The target is a DUF1878 domain-containing protein from Paenibacillus, and the sequence used here may represent a single domain of it. Its binding site is largely helical, with hydrophobic side chains lying among charged and polar ones. All structures and binding outcomes described here are computed predictions, and none is an experimental measurement.

The target sequence is: MEDLQNKVDRLEFYIGLLRNIAQSPDEFALLDWVIANHLDEHTYEQLMSILKEANQYLISRKETGDGEVMSVHDLSVQLLEVLERNNIPHPERQTKHVIRSAARLPGFLLFDYYVEQL

The starting design is an 89-residue minibinder: MSEEERRRRLEIILRILFRIIAALGADDEGLRREIIREIREFFRYLGHLFDDDGVVTAEEIVEALAELLESGEITEEEYEEVLRELRRR

The predicted pose of the binder on its target:
Amino acid sequence: MEDLQNKVDRLEFYIGLLRNIAQSPDEFALLDWVIANHLDEHTYEQLMSILKEANQYLISRKETGDGEVMSVHDLSVQLLEVLERNNIPHPERQTKHVIRSAARLPGFLLFDYYVEQL
Amino acid sequence: MSEEERRRRLEIILRILFRIIAALGADDEGLRREIIREIREFFRYLGHLFDDDGVVTAEEIVEALAELLESGEITEEEYEEVLRELRRR
């Protein structure tokens, strides 16, 4: 059973996410998914770290005209590991959903590169 | 923002808030009441998002709750519970 402090921490985290969702629900579909799957802030930060790293390689390649980017396979494997550790049902399908939802986030326009390969 | 988009966003927000209540408050009535009170504070913020100087009115909230009740997305008990907390001082 989750203790009271952890529930309060999750509440504060979810209210924070909801502020973004209320501003632009279509852009922040990923945050809705986080709440729907009862994820805590630590797990959310793990997912965002992976997504932000992948995005940074895409931005850098666009800015410099060359350079390596994370492959869709490597991105998917890293996300899948997080989803599996958190017992997300249908984690392979949900990994694709996470990538598609991430492409809607502000600053993630280049993620269409991954979405097109799914 | 159009009235239709404002209502659509309010319904989305309420759906998520009921998910939060269910996820965190299912077995603790005291915590459940605190979650609903935090929702009241969030509505002040939400009014700011919808209108530059506006407040989400009680009438708007009741209309959105009624739509969720009629669609079967919330129960009558959930509907009445939120109404009671919104009416508290």

The binder's first helix lies across target Tyr14, Leu18, Ile21, Pro25 and Ile35, while its second follows the target from Leu4 to Gln23. Each trial makes one or two replacements in the best design so far and is compared with that design.

In trial 1, R19F in the first helix is predicted to bind far more weakly. Binder Arg19 forms a salt bridge with target Asp32 and touches Ala36. Phenylalanine cannot supply that charge, but the variant has no reliable bound structure, so the cause remains uncertain.

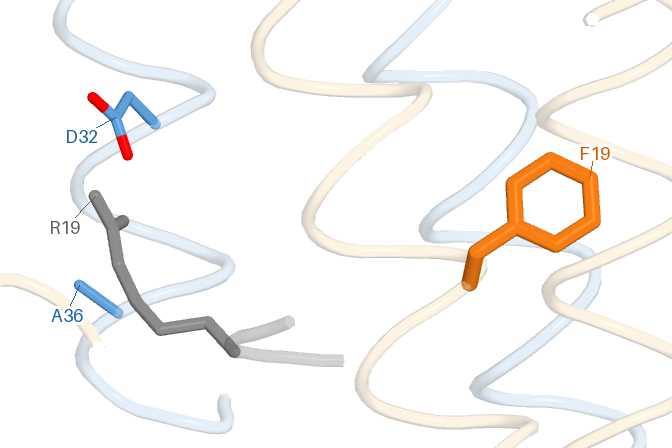
R19F overlaid on the earlier pose, with the old side chain in gray, the new one in orange, and target Asp32 and Ala36 in blue. In every panel, a dashed line is a polar contact in that particular model; the text counts only contacts that most of the models share.

Trial 2 makes L17E, and predicted binding is again much weaker. Binder Leu17 rests against target Leu18, where a carboxylate would probably be costly to bury. The variant cannot be placed on the target with confidence.

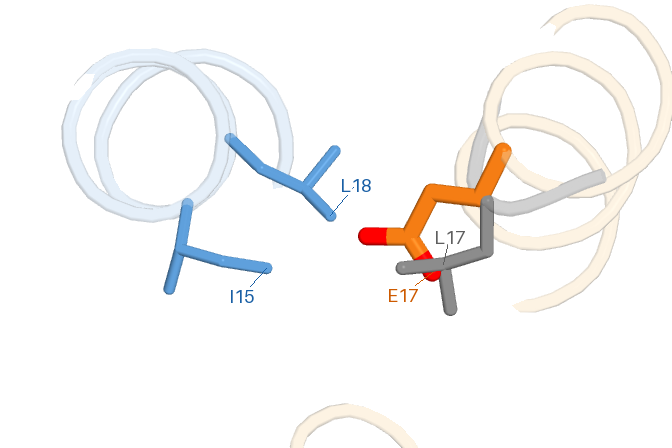
L17E overlaid on the earlier pose, beside target Ile15 and Leu18.

With A23Q, trial 3 is predicted to bind far more tightly. Binder Ala23 touches only target His38. Glutamine keeps that contact and adds hydrogen bonds to target Arg10 and the backbone of Ile35, so its amide appears to satisfy polar groups beyond alanine's reach. The replacement is carried forward.

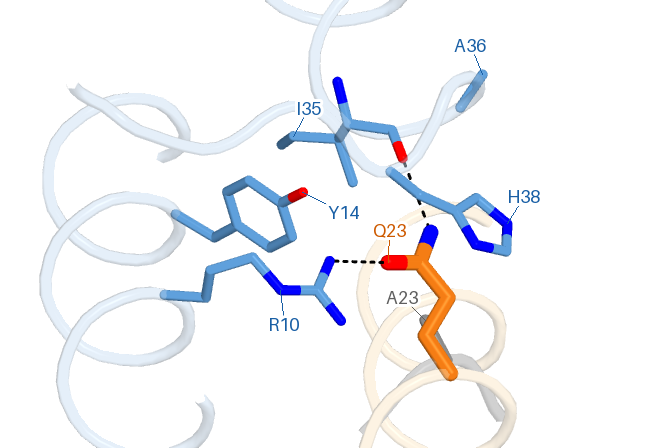
A23Q among target Arg10, Tyr14, Ile35, Ala36 and His38.

Trial 4 combines I16L and E34R, leaving predicted binding about the same. Binder Leu16 meets target Leu18, Ile21, Asp32 and Ile35, just as isoleucine does. In the second helix, Arg34 gains a salt bridge to target Glu12, yet the pair brings no net benefit and is not kept.

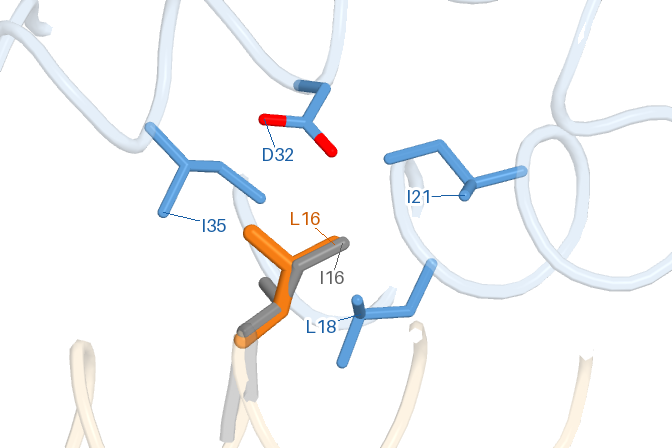
I16L with target Leu18, Ile21, Asp32 and Ile35.

The I13P variant of trial 5 is predicted to bind more weakly. Proline retains the contacts of binder Ile13 with target Leu18 and Ala22 but loses Ile21, and binder Arg9 loses its hydrogen bond to the target Ala22 backbone. Lacking a backbone NH, proline may also distort the first helix.

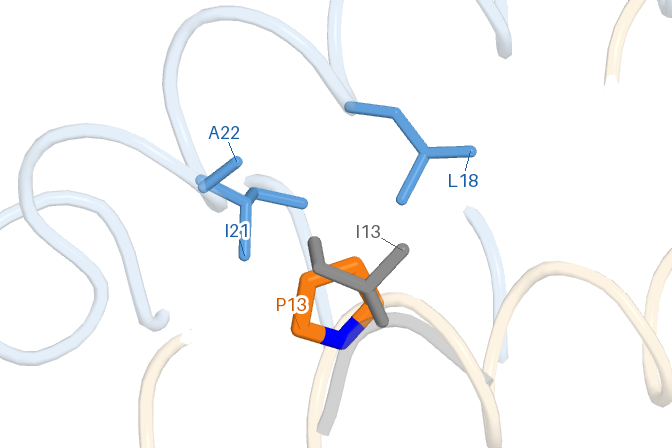
I13P beside target Leu18, Ile21 and Ala22.

Trial 6 pairs R8E with I13D and is predicted to bind far more weakly. No dependable complex emerges. Binder Arg8, which pairs with target Asp26, becomes a like charge, while aspartate at position 13 would face the nonpolar target Leu18, Ile21 and Ala22. Either change could be responsible.

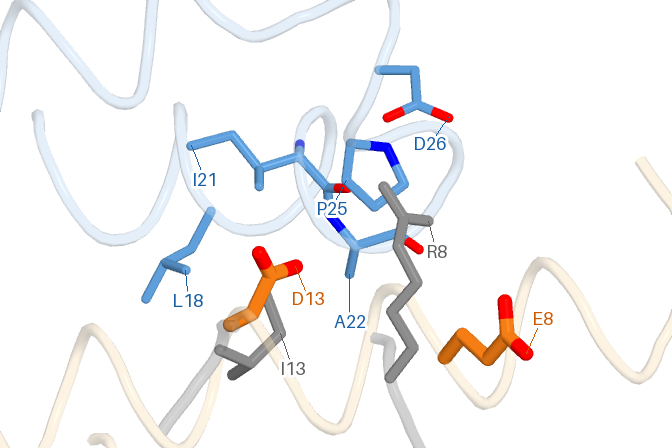
R8E and I13D overlaid on the earlier pose, near target Leu18, Ile21, Ala22 and Asp26.

Trial 7 tests I16L alone, with essentially no change in predicted binding. Leucine keeps the same target neighbors, binder Ile20 gains contact with target Leu18, and binder Arg19 loses its salt bridge to target Asp32. These shifts may offset each other, and the best design so far retains Ile16.

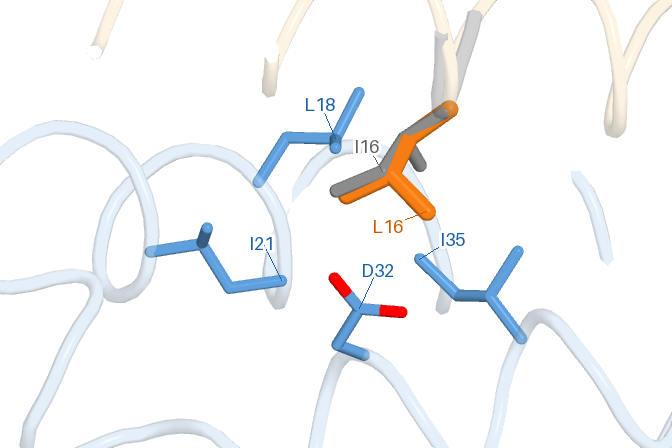
I16L surrounded by target Leu18, Ile21, Asp32 and Ile35.

In trial 8, the combination of L17I and L46A is predicted to bind about as tightly as the best design so far. Binder Ile17 still meets target Leu18, and Ala46 gives up only a glancing contact with target Ala22. Position 17 therefore seems to tolerate another aliphatic residue, although neither replacement is kept.

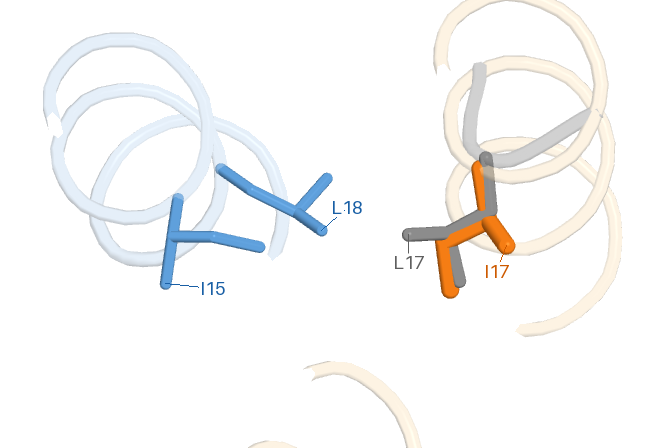
L17I next to target Ile15 and Leu18.

Trial 9 introduces F18V and Y45W, and the design is predicted to bind more tightly. Binder position 18 makes no persistent target contact before or after. Tyr45 also has none in the best design so far, whereas Trp45 spreads over target Arg19, Ala22 and Gln23. The larger ring is a plausible explanation, but its effect is not isolated. Both replacements are carried forward.

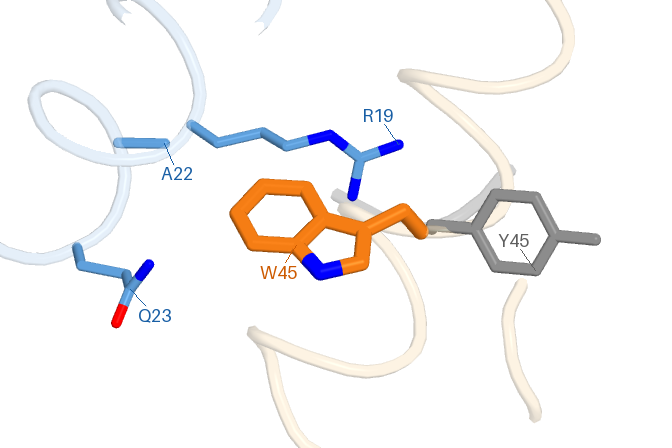
Y45W with target Arg19, Ala22 and Gln23.

F42M, in trial 10, gives much weaker predicted binding. From the second helix, binder Phe42 covers target Ile15, Leu18 and Arg19, whereas methionine reaches only Leu18. Binder Ile20 and Glu38 also lose their packing against target Ile35 and Leu11, respectively. A narrow, flexible chain apparently cannot replace the broad ring.

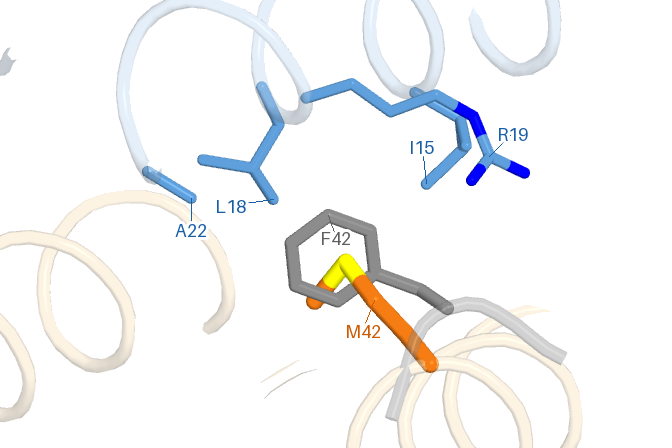
F42M beside target Ile15, Leu18, Arg19 and Ala22.

Trial 11 makes F42L, which is also predicted to bind far more weakly. Its placement is too uncertain for contacts to be assigned. Since methionine and leucine are both nonpolar, the surface around target Leu18 seems to require phenylalanine's size and shape as well as its hydrophobicity.

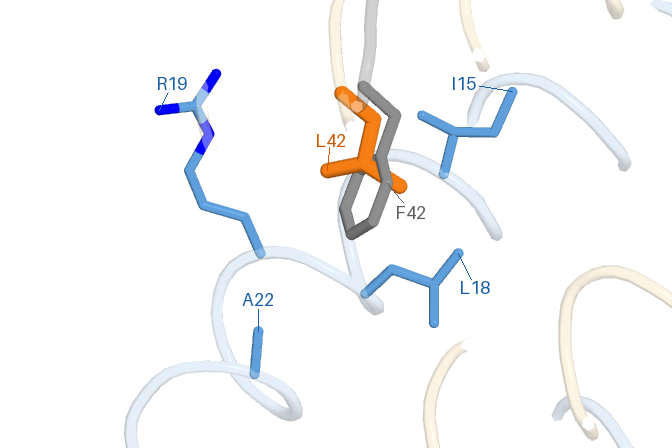
F42L overlaid on the earlier pose, with target Ile15, Leu18, Arg19 and Ala22.

In trial 12, E38M leaves predicted binding about level. Binder Glu38 lies against target Leu11, close to the like charge of Glu12, and methionine packs against both. Removing the charge brings no clear gain, suggesting that the repulsion costs little. Glu38 stays.

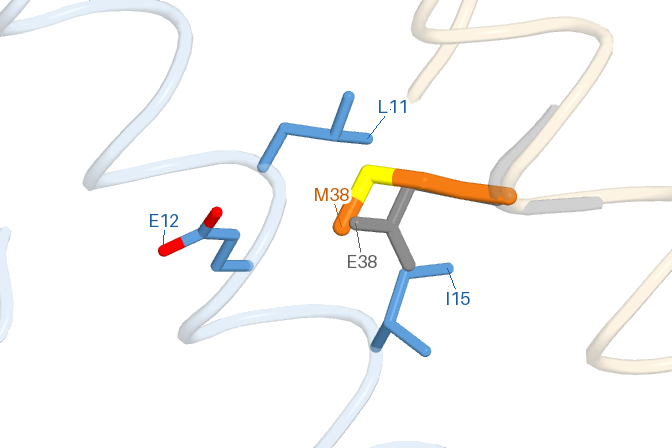
E38M near target Leu11, Glu12 and Ile15.

The R9Q variant of trial 13 is predicted to bind more weakly. Binder Arg9 donates hydrogen bonds to the backbone of target Ala22 and Gln23 while resting on Pro25. Glutamine keeps only the Pro25 contact, probably because it lacks the reach of arginine and its guanidinium group.

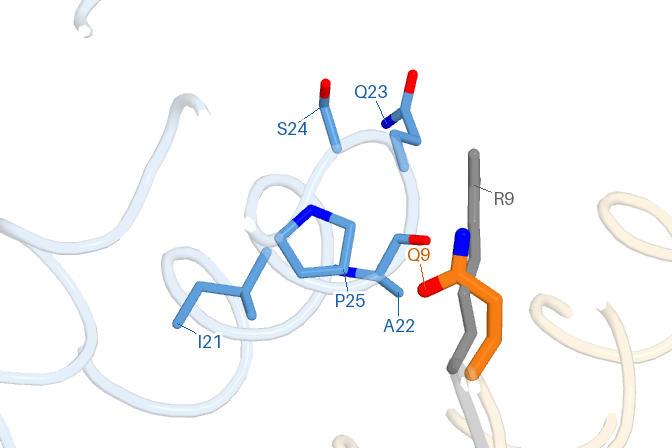
R9Q alongside target Ala22, Gln23 and Pro25.

Trial 14 joins R9A with I13L, and predicted binding weakens. Binder Ala9 loses the backbone hydrogen bonds and only grazes target Pro25, while Leu13 exchanges target Leu18 for Ile21. The result agrees with a role for Arg9, though the two effects cannot be separated.

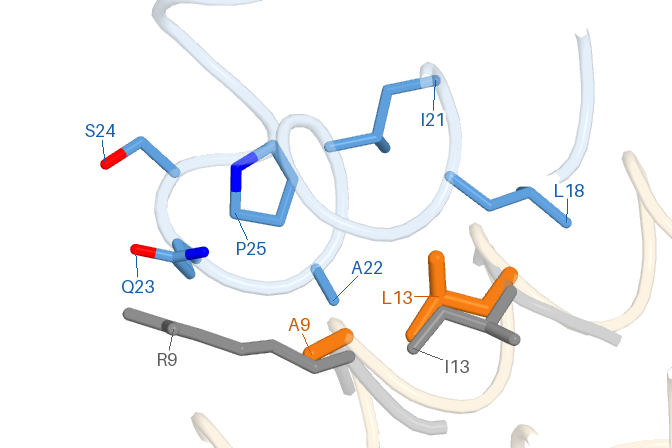
R9A and I13L with target Leu18, Ile21, Ala22, Gln23 and Pro25.

With R19Y, trial 15 is predicted to bind far more weakly, and no reliable complex is obtained. By this stage binder Arg19 only touches target Ala36, so a lost salt bridge cannot account for both aromatic replacements. Rings seem poorly suited here, for reasons the contacts do not reveal.

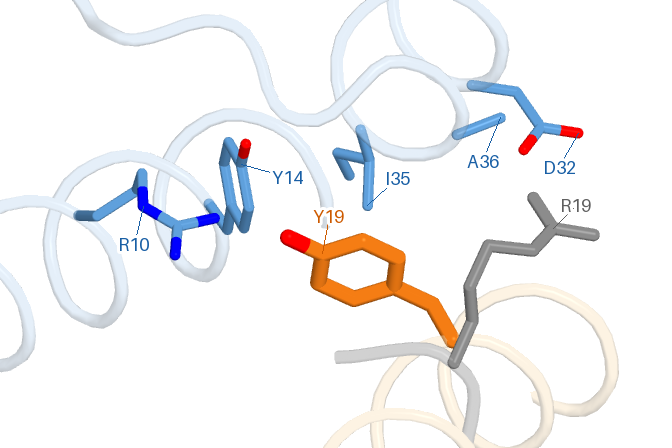
R19Y overlaid on the earlier pose, near target Tyr14, Asp32, Ile35 and Ala36.

Trial 16 introduces I16F and L24F, giving much weaker predicted binding. Binder Phe16 loses target Ile35, and binder Leu17 loses target Leu18. Phe24 adds target Arg10 and Tyr14 to leucine's contacts with Lys7 and Leu11. The extra bulk may unseat the first helix, but neither ring is tested alone.

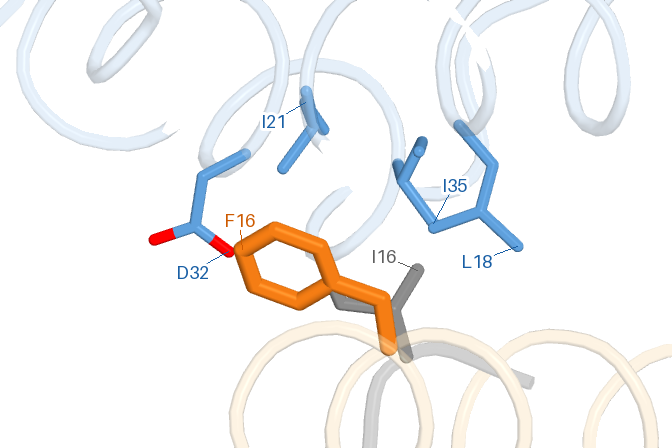
I16F among target Leu18, Ile21, Asp32 and Ile35.

In trial 17, the design with L31R and E41L is predicted to bind far more weakly. Binder Leu31 packs against target Leu4 and Lys7, whereas Glu41 merely brushes target Arg19. An arginine near that lysine could be repelled, but with paired replacements and no trustworthy bound structure this remains conjecture.

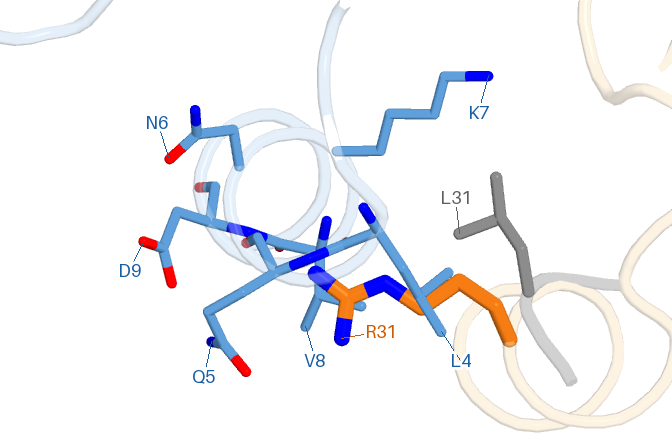
L31R overlaid on the earlier pose, beside target Leu4, Lys7 and Val8.

E38N, in trial 18, is predicted to bind more weakly. Asparagine loses the contact with target Leu11, while binder Ile20 and Trp45 part from target Ile35 and Gln23, respectively. As methionine is tolerated at position 38, length appears to matter more than charge.

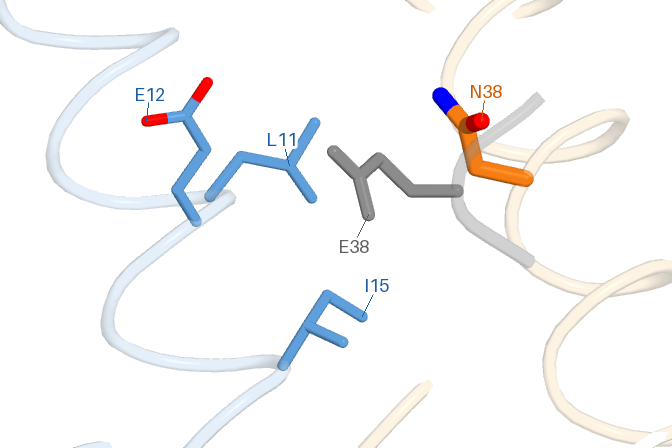
E38N with target Leu11, Glu12 and Ile15.

Trial 19 makes I16L, and the design is predicted to bind more tightly, so the replacement is kept. Leucine preserves the contacts with target Leu18, Ile21, Asp32 and Ile35, and binder Ile20 again gains target Leu18. The same replacement is neutral in trial 7, but the binder now carries Val18 and Trp45, and its Arg19 has no salt bridge to lose. This context may matter, although the contacts do not settle why.

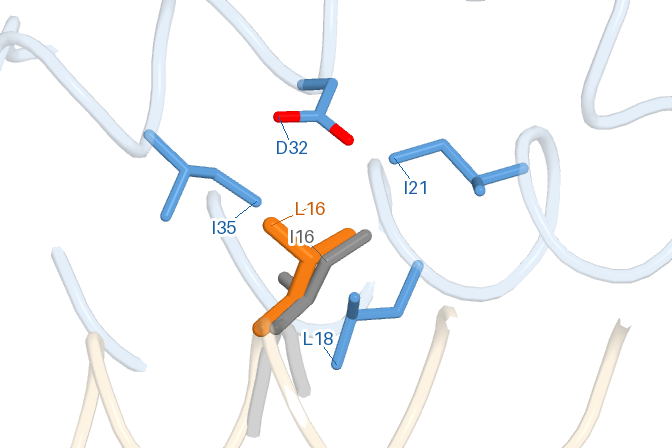
I16L beside target Leu18, Ile21, Asp32 and Ile35.

The best design overall carries I16L, F18V, A23Q and Y45W. It has a confidently modelled interface and is predicted to bind far more tightly than the starting design.

Its sequence is: MSEEERRRRLEIILRLLVRIIAQLGADDEGLRREIIREIREFFRWLGHLFDDDGVVTAEEIVEALAELLESGEITEEEYEEVLRELRRR

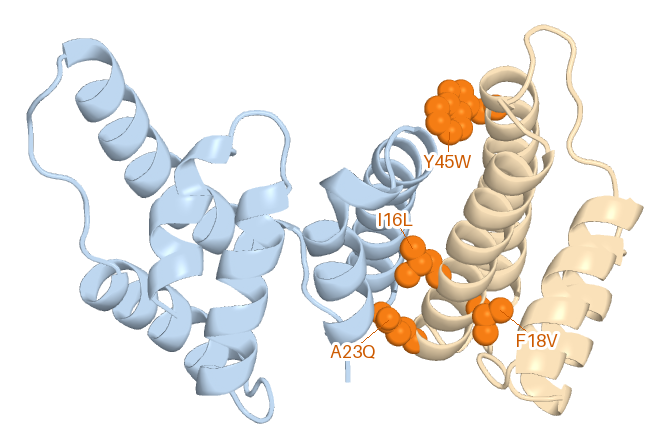
The final complex, with the target in pale blue, the binder in pale orange, and side chains that differ from the start as orange spheres.

For this target, the predictions favor aliphatic side chains at binder positions 13, 16, 17 and 20, clustered around target Leu18, with leucine at 16 in the final context. Long hydrogen-bonding residues flank this core: binder Arg9 reaches the backbone of target Ala22 and Gln23, and binder Gln23 reaches target Arg10 and the Ile35 backbone. On the second helix, they favor Phe42, a side chain at 38 long enough to meet target Leu11, and probably Trp45, which is tested only alongside Val18. Arg8, Leu24 and Leu31 of the binder also seem worth retaining, on the evidence of paired replacements.

The predictions disfavor acidic residues in the nonpolar core, proline at 13, aromatic rings at 19, shorter side chains at 9 or 38, methionine or leucine at 42, and phenylalanine at 16 and 24 together.